The target is a DUF4783 domain-containing protein from Bacteroidales, and the sequence used may be one domain of it. The site lies mainly on its β-strands and mixes aromatic, aliphatic and polar side chains. An 84-residue minibinder meets this surface through helices 3 and 5. Every structure here is a prediction, and every statement about binding is computed rather than measured.

Target sequence: MYNFLKITCLLLPLLVCGRLSAQSQNPERLDVFTPISKYIVSGDAECLSAWFDENLDLSVIAQEGNASRNQAKRIIKAFFSSYTPRDFTITHTAEKANMKYALGNLSAGGENFTVTIFITTKGDGYKIQQFKIEKM

Starting binder: MLEELEEMHRRLVALEQRPAVRSNAELRRWLKRLFRDLRKLIYDPDGNPRDVEEAAKDPFYRRRAELPLAELEFFEEAVREAEQ

Predicted complex (target, then binder):
Amino acid sequence: MYNFLKITCLLLPLLVCGRLSAQSQNPERLDVFTPISKYIVSGDAECLSAWFDENLDLSVIAQEGNASRNQAKRIIKAFFSSYTPRDFTITHTAEKANMKYALGNLSAGGENFTVTIFITTKGDGYKIQQFKIEKM
Amino acid sequence: MLEELEEMHRRLVALEQRPAVRSNAELRRWLKRLFRDLRKLIYDPDGNPRDVEEAAKDPFYRRRAELPLAELEFFEEAVREAEQ
Repeated sequence: MYNFLKITCLLLPLLVCGRLSAQSQNPERLDVFTPISKYIVSGDAECLSAWFDENLDLSVIAQEGNASRNQAKRIIKAFFSSYTPRDFTITHTAEKANMKYALGNLSAGGENFTVTIFITTKGDGYKIQQFKIEKM
Repeated sequence: MLEELEEMHRRLVALEQRPAVRSNAELRRWLKRLFRDLRKLIYDPDGNPRDVEEAAKDPFYRRRAELPLAELEFFEEAVREAEQ
């Protein structure tokens, strides 16, 4: 009786720890970059800008600074018009606390760019706080 | 805030000498971007030094500074992984 109860107690904590660890590395954390990548490669400034915070740190080649969502949309739309996206590949992701980070390579208009994306949680959603497109 | 940016500079200089950074062009480009981001926090667009402690009273500047500081930690992790 006593040994049987000890075995049951030991197995339960191990199963819970295993399941929690697997859930903490759930692909859902990478899912925010899936739709964002789709909008980047398709050149969809409208849908991409829905992910922007009300104001963000924007850098597109030589244009940089604090931008409202609408200002950022117009700048990104102009970039996609000048540099038609061909391919976008995320090369690195990371996260800590309430922050998600991605680094990617964009081929557009015959040029190669590095894209940096910082996302934070705000309320019940994710918002882009920094979006940078810089020549490689 | 000035102390944090000075520490970032020291860490970037040290990372420049790491074997993975010296042998990997992608990591070198990433390091160069971090140096450039740090310079923008220290100097204004005209090249004049900012008063960093005064600038840090602006919430937008603080958020802008916190992003490269977080990215430095991610870069250090990437360098360590590349050297395993």

Each trial applies one or more swaps to binder residues in the reference, which is the best design so far and initially the starting binder.

## Trial 1: Trp30Arg

Trp30, on helix 3, rests against target His92, Tyr101 and Leu103. With arginine in its place, predicted affinity falls sharply and the swap is dropped. No reliable complex emerges, probably because a flexible, charged chain substitutes poorly for a broad ring on this largely nonpolar patch.

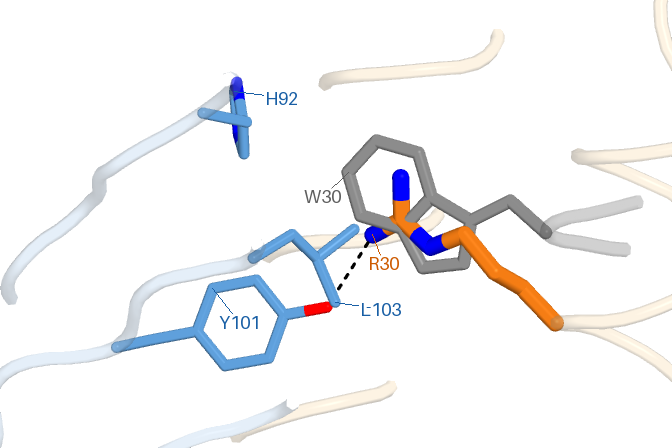
Trp30Arg, with the old side chain in gray, the new one in orange, and target His92, Tyr101 and Leu103 in blue. Dashes in these pictures mark polar contacts in a single prediction; the text goes by what most predictions agree on, which may be fewer bonds.

## Trial 2: Trp30Tyr

Tyrosine now replaces the same tryptophan over target His92, Tyr101 and Leu103. This is a much poorer predicted binder, so Trp30 stays. The binder again cannot be placed with confidence, suggesting that the patch needs the size or shape of the indole, beyond aromatic character alone.

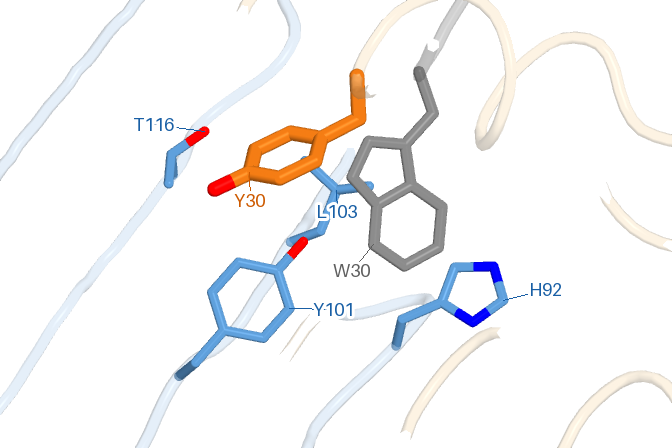
Trp30Tyr beside target His92, Tyr101, Leu103 and Thr116.

## Trial 3: Glu16Arg

This swap reverses the charge of a helix 1 residue that has no persistent contact with the target. Predicted affinity rises, and the variant becomes the reference. Arg16 makes no persistent contact either, so the contacts do not explain the gain.

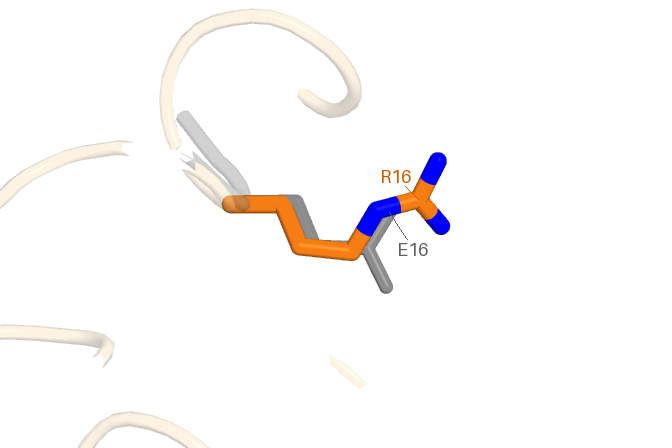
Glu16Arg, with no target residue near enough to draw.

## Trial 4: Leu67Ile

Leu67, on helix 5, touches target Met99, Phe118 and Gln130. Its isomer gives a poorer predicted binder and is not kept. Ile67 retains Phe118 and Gln130 but loses Met99. Elsewhere, binder Glu26 gains a hydrogen bond to target Thr91, and binder Asp37 no longer lies close to target Glu134. Both changes look favorable, so the cost may lie in how a β-branched side chain fits this helical position.

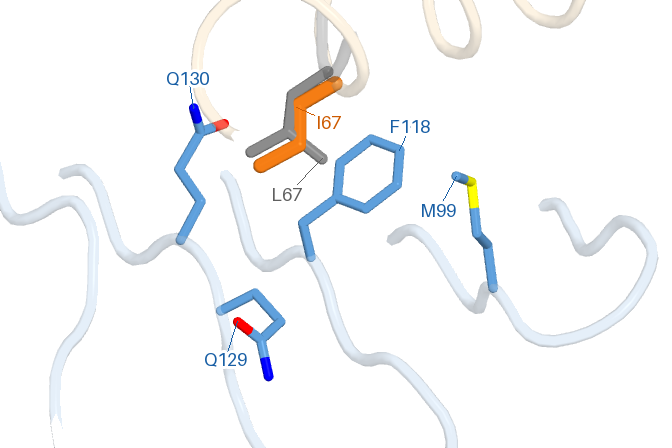
Leu67Ile among target Met99, Phe118, Gln129 and Gln130.

## Trial 5: Arg63Asp, Ala70Trp, Glu71Met

On helix 5, Arg63 hydrogen-bonds to target Asn66 and Gln129, and Ala70 touches target Met99. Glu71 lies against target Tyr101 and Phe118, hydrogen-bonding to the tyrosine. Replacing all three makes predicted affinity fall steeply, and the reference stands. The modelled complex is too uncertain to interpret. Lost hydrogen bonds or crowding by tryptophan could contribute, but no single swap can be blamed.

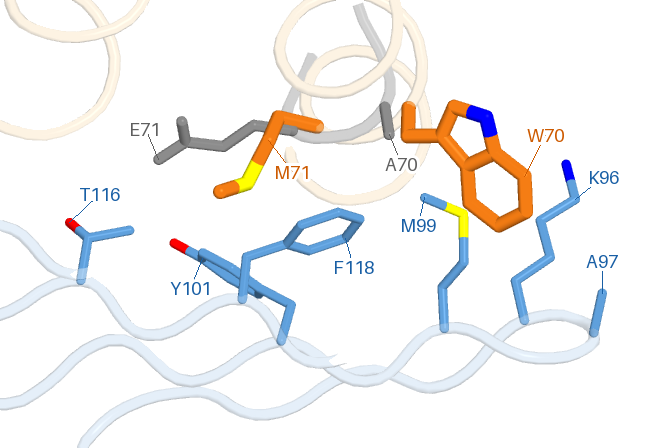
Ala70Trp and Glu71Met near target Lys96, Met99, Tyr101 and Phe118.

## Trial 6: Trp30Arg with Arg16 present

Arginine again replaces the tryptophan that covers target His92, Tyr101 and Leu103, now in the reference carrying Arg16. The result is a far poorer predicted binder and is discarded. As before, there is no dependable binding arrangement, so Arg16 apparently cannot make up for the missing ring.

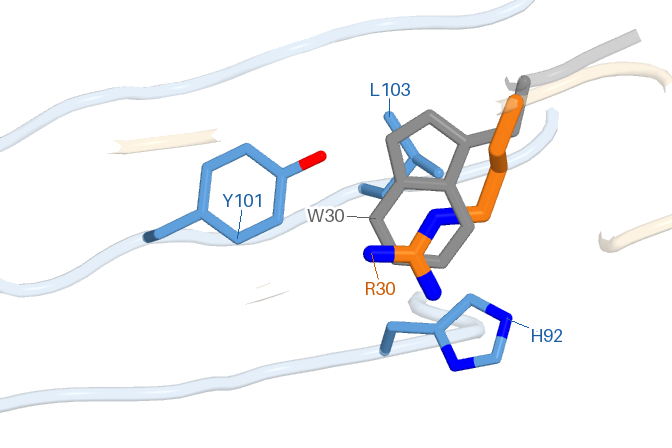
Trp30Arg facing target His92, Tyr101 and Leu103.

## Trial 7: Leu67Phe

Phenylalanine replaces the leucine lying against target Met99, Phe118 and Gln130. Predicted affinity rises markedly, and Phe67 is carried forward. The ring contacts target Phe118, Gln129 and Gln130, while binder Ala70 now reaches Phe118 too. A larger, flat side chain probably covers this aromatic and amide surface better than leucine or isoleucine. Position 67 loses Met99 here as well, so that loss alone is unlikely to explain the isoleucine result.

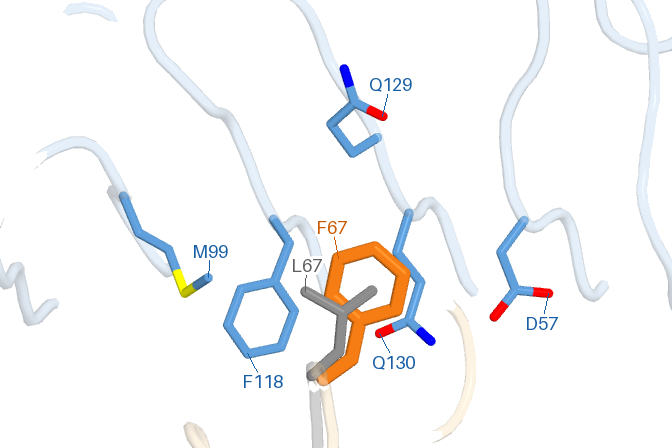
Leu67Phe with target Asp57, Met99, Phe118, Gln129 and Gln130.

## Trial 8: Glu26Ala, Phe74Met, Ala78Gly

Phe74, on helix 5, spans target Ala94, Glu95, Lys96, Tyr101 and Phe118. Glu26 on helix 3 and Ala78 on helix 5 only graze target Thr91 and His92, respectively. The triple variant is a much poorer predicted binder and is set aside.

Met74 keeps only target Ala94 and Tyr101, and neither Ala26 nor Gly78 holds a contact. Binder Ala70 loses target Phe118, while binder Glu73 settles against target Lys96. Reduced coverage at position 74 is a plausible cause, although glycine may also destabilize the helix.

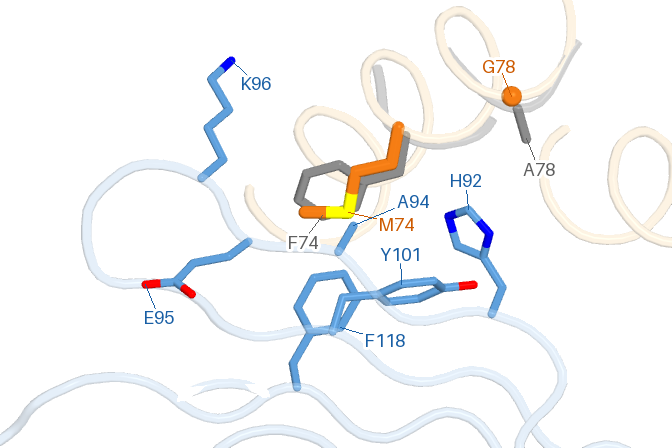
Phe74Met and Ala78Gly over target His92, Ala94, Glu95, Lys96, Tyr101 and Phe118.

## Trial 9: Asp37Tyr, Leu41Gln, Pro68Leu

Asp37, on helix 3, forms a salt bridge with target Lys132 but sits near the like charge of target Glu134. Leu41 and Pro68 have no lasting target contacts. Together the swaps yield a better predicted binder, which becomes the reference.

Tyr37 lies against both target residues and hydrogen-bonds to Glu134. Gln41 and Leu68 remain without partners, and binder Ala70 loses target Met99. Trading repulsion for packing and a hydrogen bond may help, as may removing a proline from helix 5, but these effects are not separated.

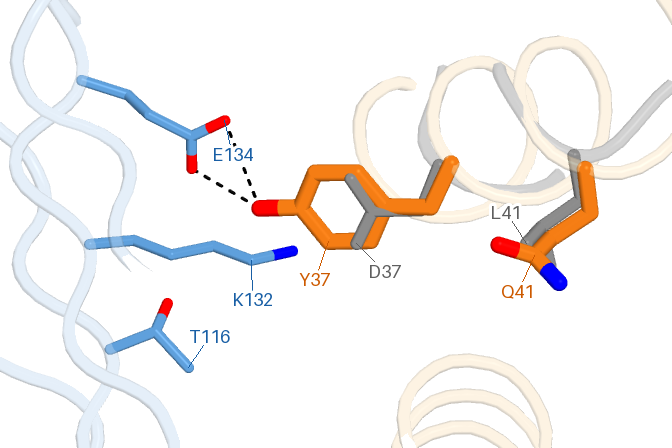
Asp37Tyr and Leu41Gln, shown with target Thr116, Lys132 and Glu134.

## Trial 10: Phe60Tyr, Arg64Lys, Glu73Asn

Along helix 5, Phe60 touches target Asn55 and Asn66, Arg64 touches target Asp57, and Glu73 forms a salt bridge with target Lys96. Predicted affinity is essentially unchanged by the swaps, and the reference is retained.

Tyr60 contacts target Asp57, Gly65 and Asn66, hydrogen-bonding to the aspartate and to the backbone of the other two. Lys64 keeps Asp57, while Asn73 loses Lys96. Binder Arg63 gains a hydrogen bond to Asn66, and target Met99 exchanges binder Phe67 for Ala70. Gains and losses may cancel, or these polar contacts may contribute little.

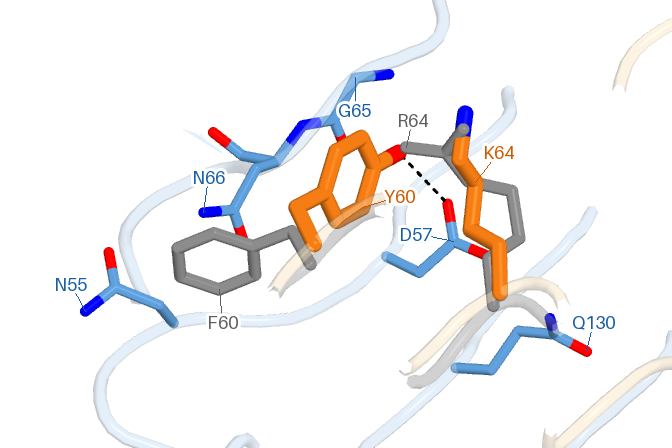
Phe60Tyr and Arg64Lys beside target Asn55, Asp57, Gly65 and Asn66.

## Trial 11: Arg29Lys, Glu71Asp, Ala78Glu

Arg29, on helix 3, brushes target Met136, and Ala78 brushes target His92. Glu71 contacts target Phe118 and hydrogen-bonds to target Tyr101. Predicted affinity falls, so none of the swaps is kept. Asp71 preserves the glutamate's contacts, Glu78 rests on His92, Lys29 disengages, and binder Ala70 regains target Met99. These contacts offer no clear explanation for the decline.

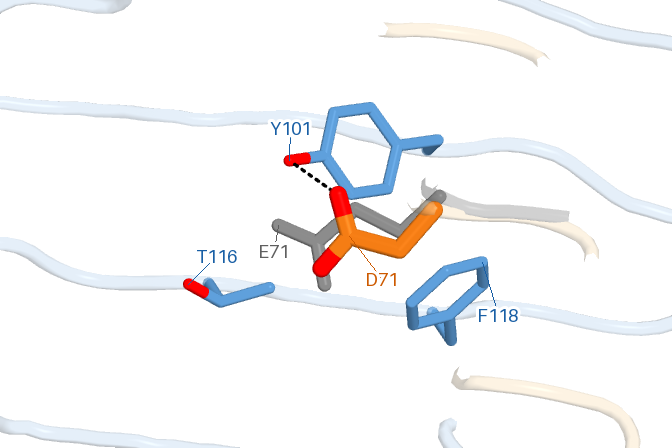
Glu71Asp next to target Tyr101, Thr116 and Phe118.

## Trial 12: Lys40Ala

Lys40, on helix 3, forms a salt bridge with target Glu64. The alanine variant is a comparable predicted binder, and the reference keeps lysine. Ala40 has no stable target contact, implying that the bridge adds little, perhaps because water solvates the separate charges about as well.

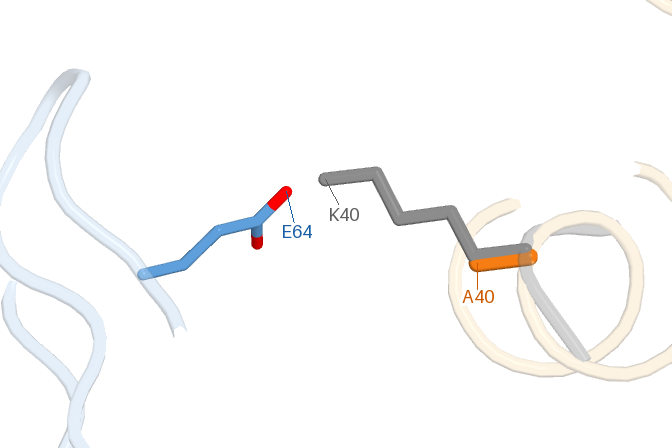
Lys40Ala opposite target Glu64.

## Trial 13: Arg29Leu, Arg64Asn, Phe74Trp

Arg29 skims target Met136, Arg64 touches target Asp57, and Phe74 covers target Ala94, Glu95, Lys96, Tyr101 and Phe118. A large fall in predicted affinity follows the swaps, leaving the reference in place.

Trp74 keeps the phenylalanine's partners and adds target Met99, Asn64 still touches Asp57, and Leu29 holds no contact. Binder Arg63 now lies against target Gln129, while binder Ala70 loses Phe118. The bulkier ring might disturb the seating of helix 5, though the other swaps could share responsibility.

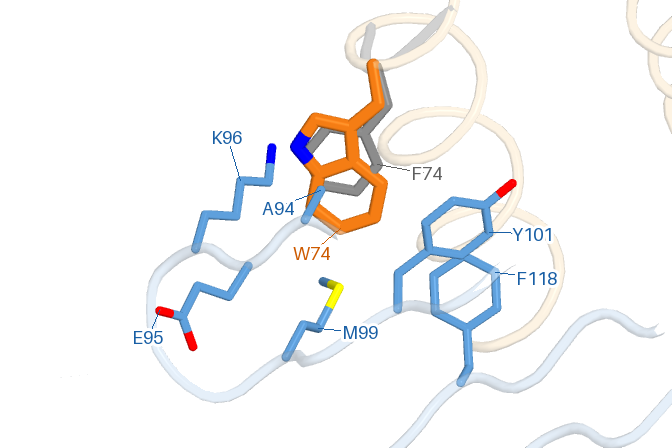
Phe74Trp, with the old binder superimposed on the new pose, near target Ala94, Glu95, Lys96, Met99, Tyr101 and Phe118.

## Trial 14: Ala20Ser, Tyr37Phe, Lys40Pro

Ala20, on helix 2, has no regular target partner. Tyr37 contacts target Lys132 and hydrogen-bonds to target Glu134, and Lys40 pairs with target Glu64. The combination is a poorer predicted binder and is not adopted.

Phe37 keeps the packing without the hydrogen bond, and Ser20 and Pro40 make no lasting contacts. Binder Arg33 and Ala70 gain target Leu103 and Met99, respectively. Since alanine is tolerated at position 40, the missing hydroxyl or proline's strain on helix 3 is a likelier cause than the lost salt bridge.

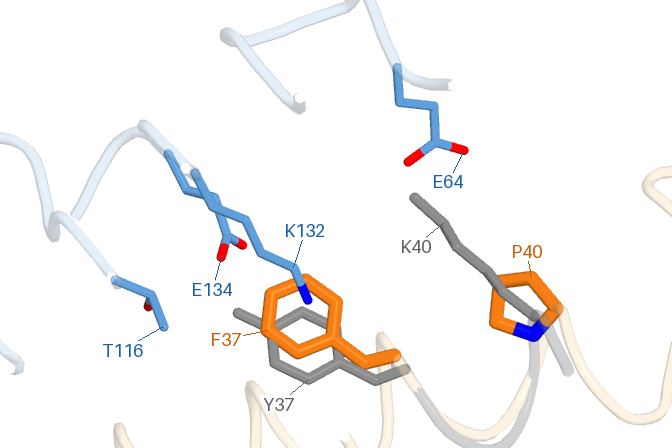
Tyr37Phe and Lys40Pro with target Glu64, Thr116, Lys132 and Glu134.

## Trial 15: Phe67Asp

In the current reference, Phe67 contacts target Met99, Phe118, Thr120, Gln129 and Gln130. Predicted affinity falls with aspartate, so phenylalanine stays. Asp67 touches Phe118 and hydrogen-bonds to both glutamines, while binder Ala70 and Phe74 each trade Phe118 for Met99. The new hydrogen bonds apparently do not repay the lost nonpolar packing.

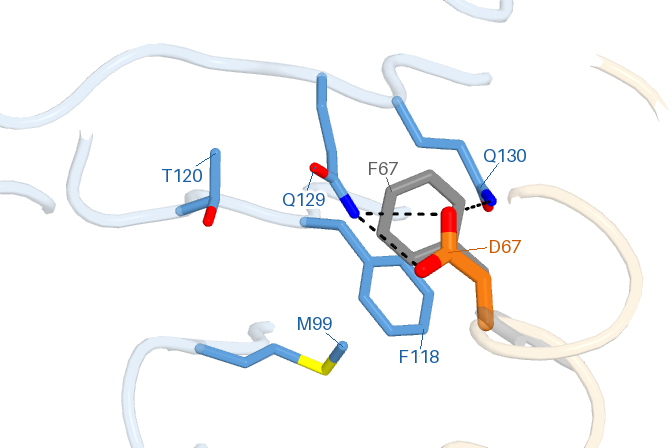
Phe67Asp among target Met99, Phe118, Thr120, Gln129 and Gln130.

## Trial 16: Glu71Asn

Glu71 lies against target Tyr101 and Phe118 and hydrogen-bonds to the tyrosine. With asparagine, predicted affinity holds about level, and the reference is unchanged. Asn71 makes the same contacts, suggesting that neither the charge nor the full length of glutamate is required. Shortening alone is therefore unlikely to explain trial 11.

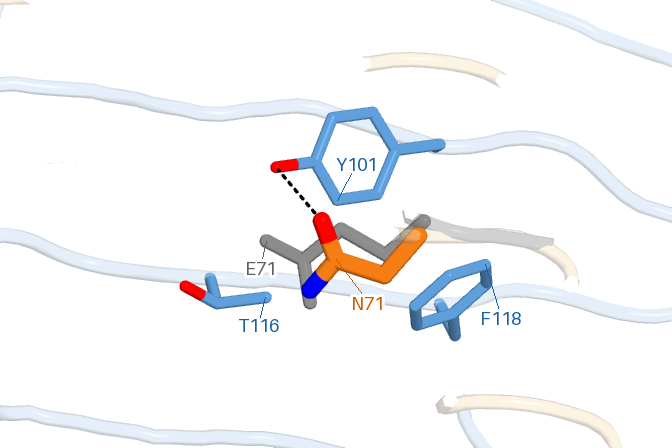
Glu71Asn beside target Tyr101, Thr116 and Phe118.

## The best design

The best design comes from trial 9 and carries Glu16Arg, Asp37Tyr, Leu41Gln, Leu67Phe and Pro68Leu. It is a far better predicted binder than the start, and its interface is modelled with confidence.

Final binder: MLEELEEMHRRLVALRQRPAVRSNAELRRWLKRLFRYLRKQIYDPDGNPRDVEEAAKDPFYRRRAEFLLAELEFFEEAVREAEQ

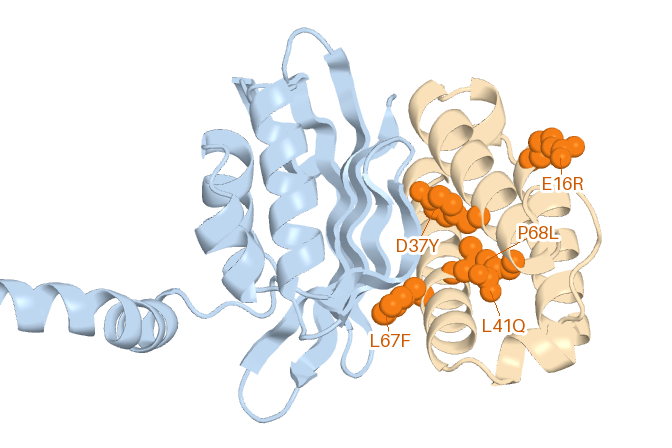
The whole final complex, with the target pale blue, the binder pale orange and side chains that differ from the start as orange spheres.

## What the predictions favor

The predictions favor aromatic side chains laid across the target's strands. The clearest evidence is for binder Trp30 on target His92, Tyr101 and Leu103, and binder Phe67 on target Phe118, Gln129 and Gln130. Combined swaps also support, less directly, binder Phe74 near target Ala94 and Tyr101, and binder Tyr37 with its hydroxyl directed at target Glu134.

Charged contacts appear more flexible. Binder position 71 accepts glutamate or asparagine as a partner for target Tyr101, and the salt bridge from binder Lys40 is dispensable. Binder Arg16 is favored for reasons the interface does not reveal.

In the binder, the predictions argue against arginine or tyrosine at position 30 and isoleucine or aspartate at 67. More tentatively, because these swaps come with others, they disfavor methionine or tryptophan at 74, tryptophan at 70, and new glycine or proline in the contacting helices.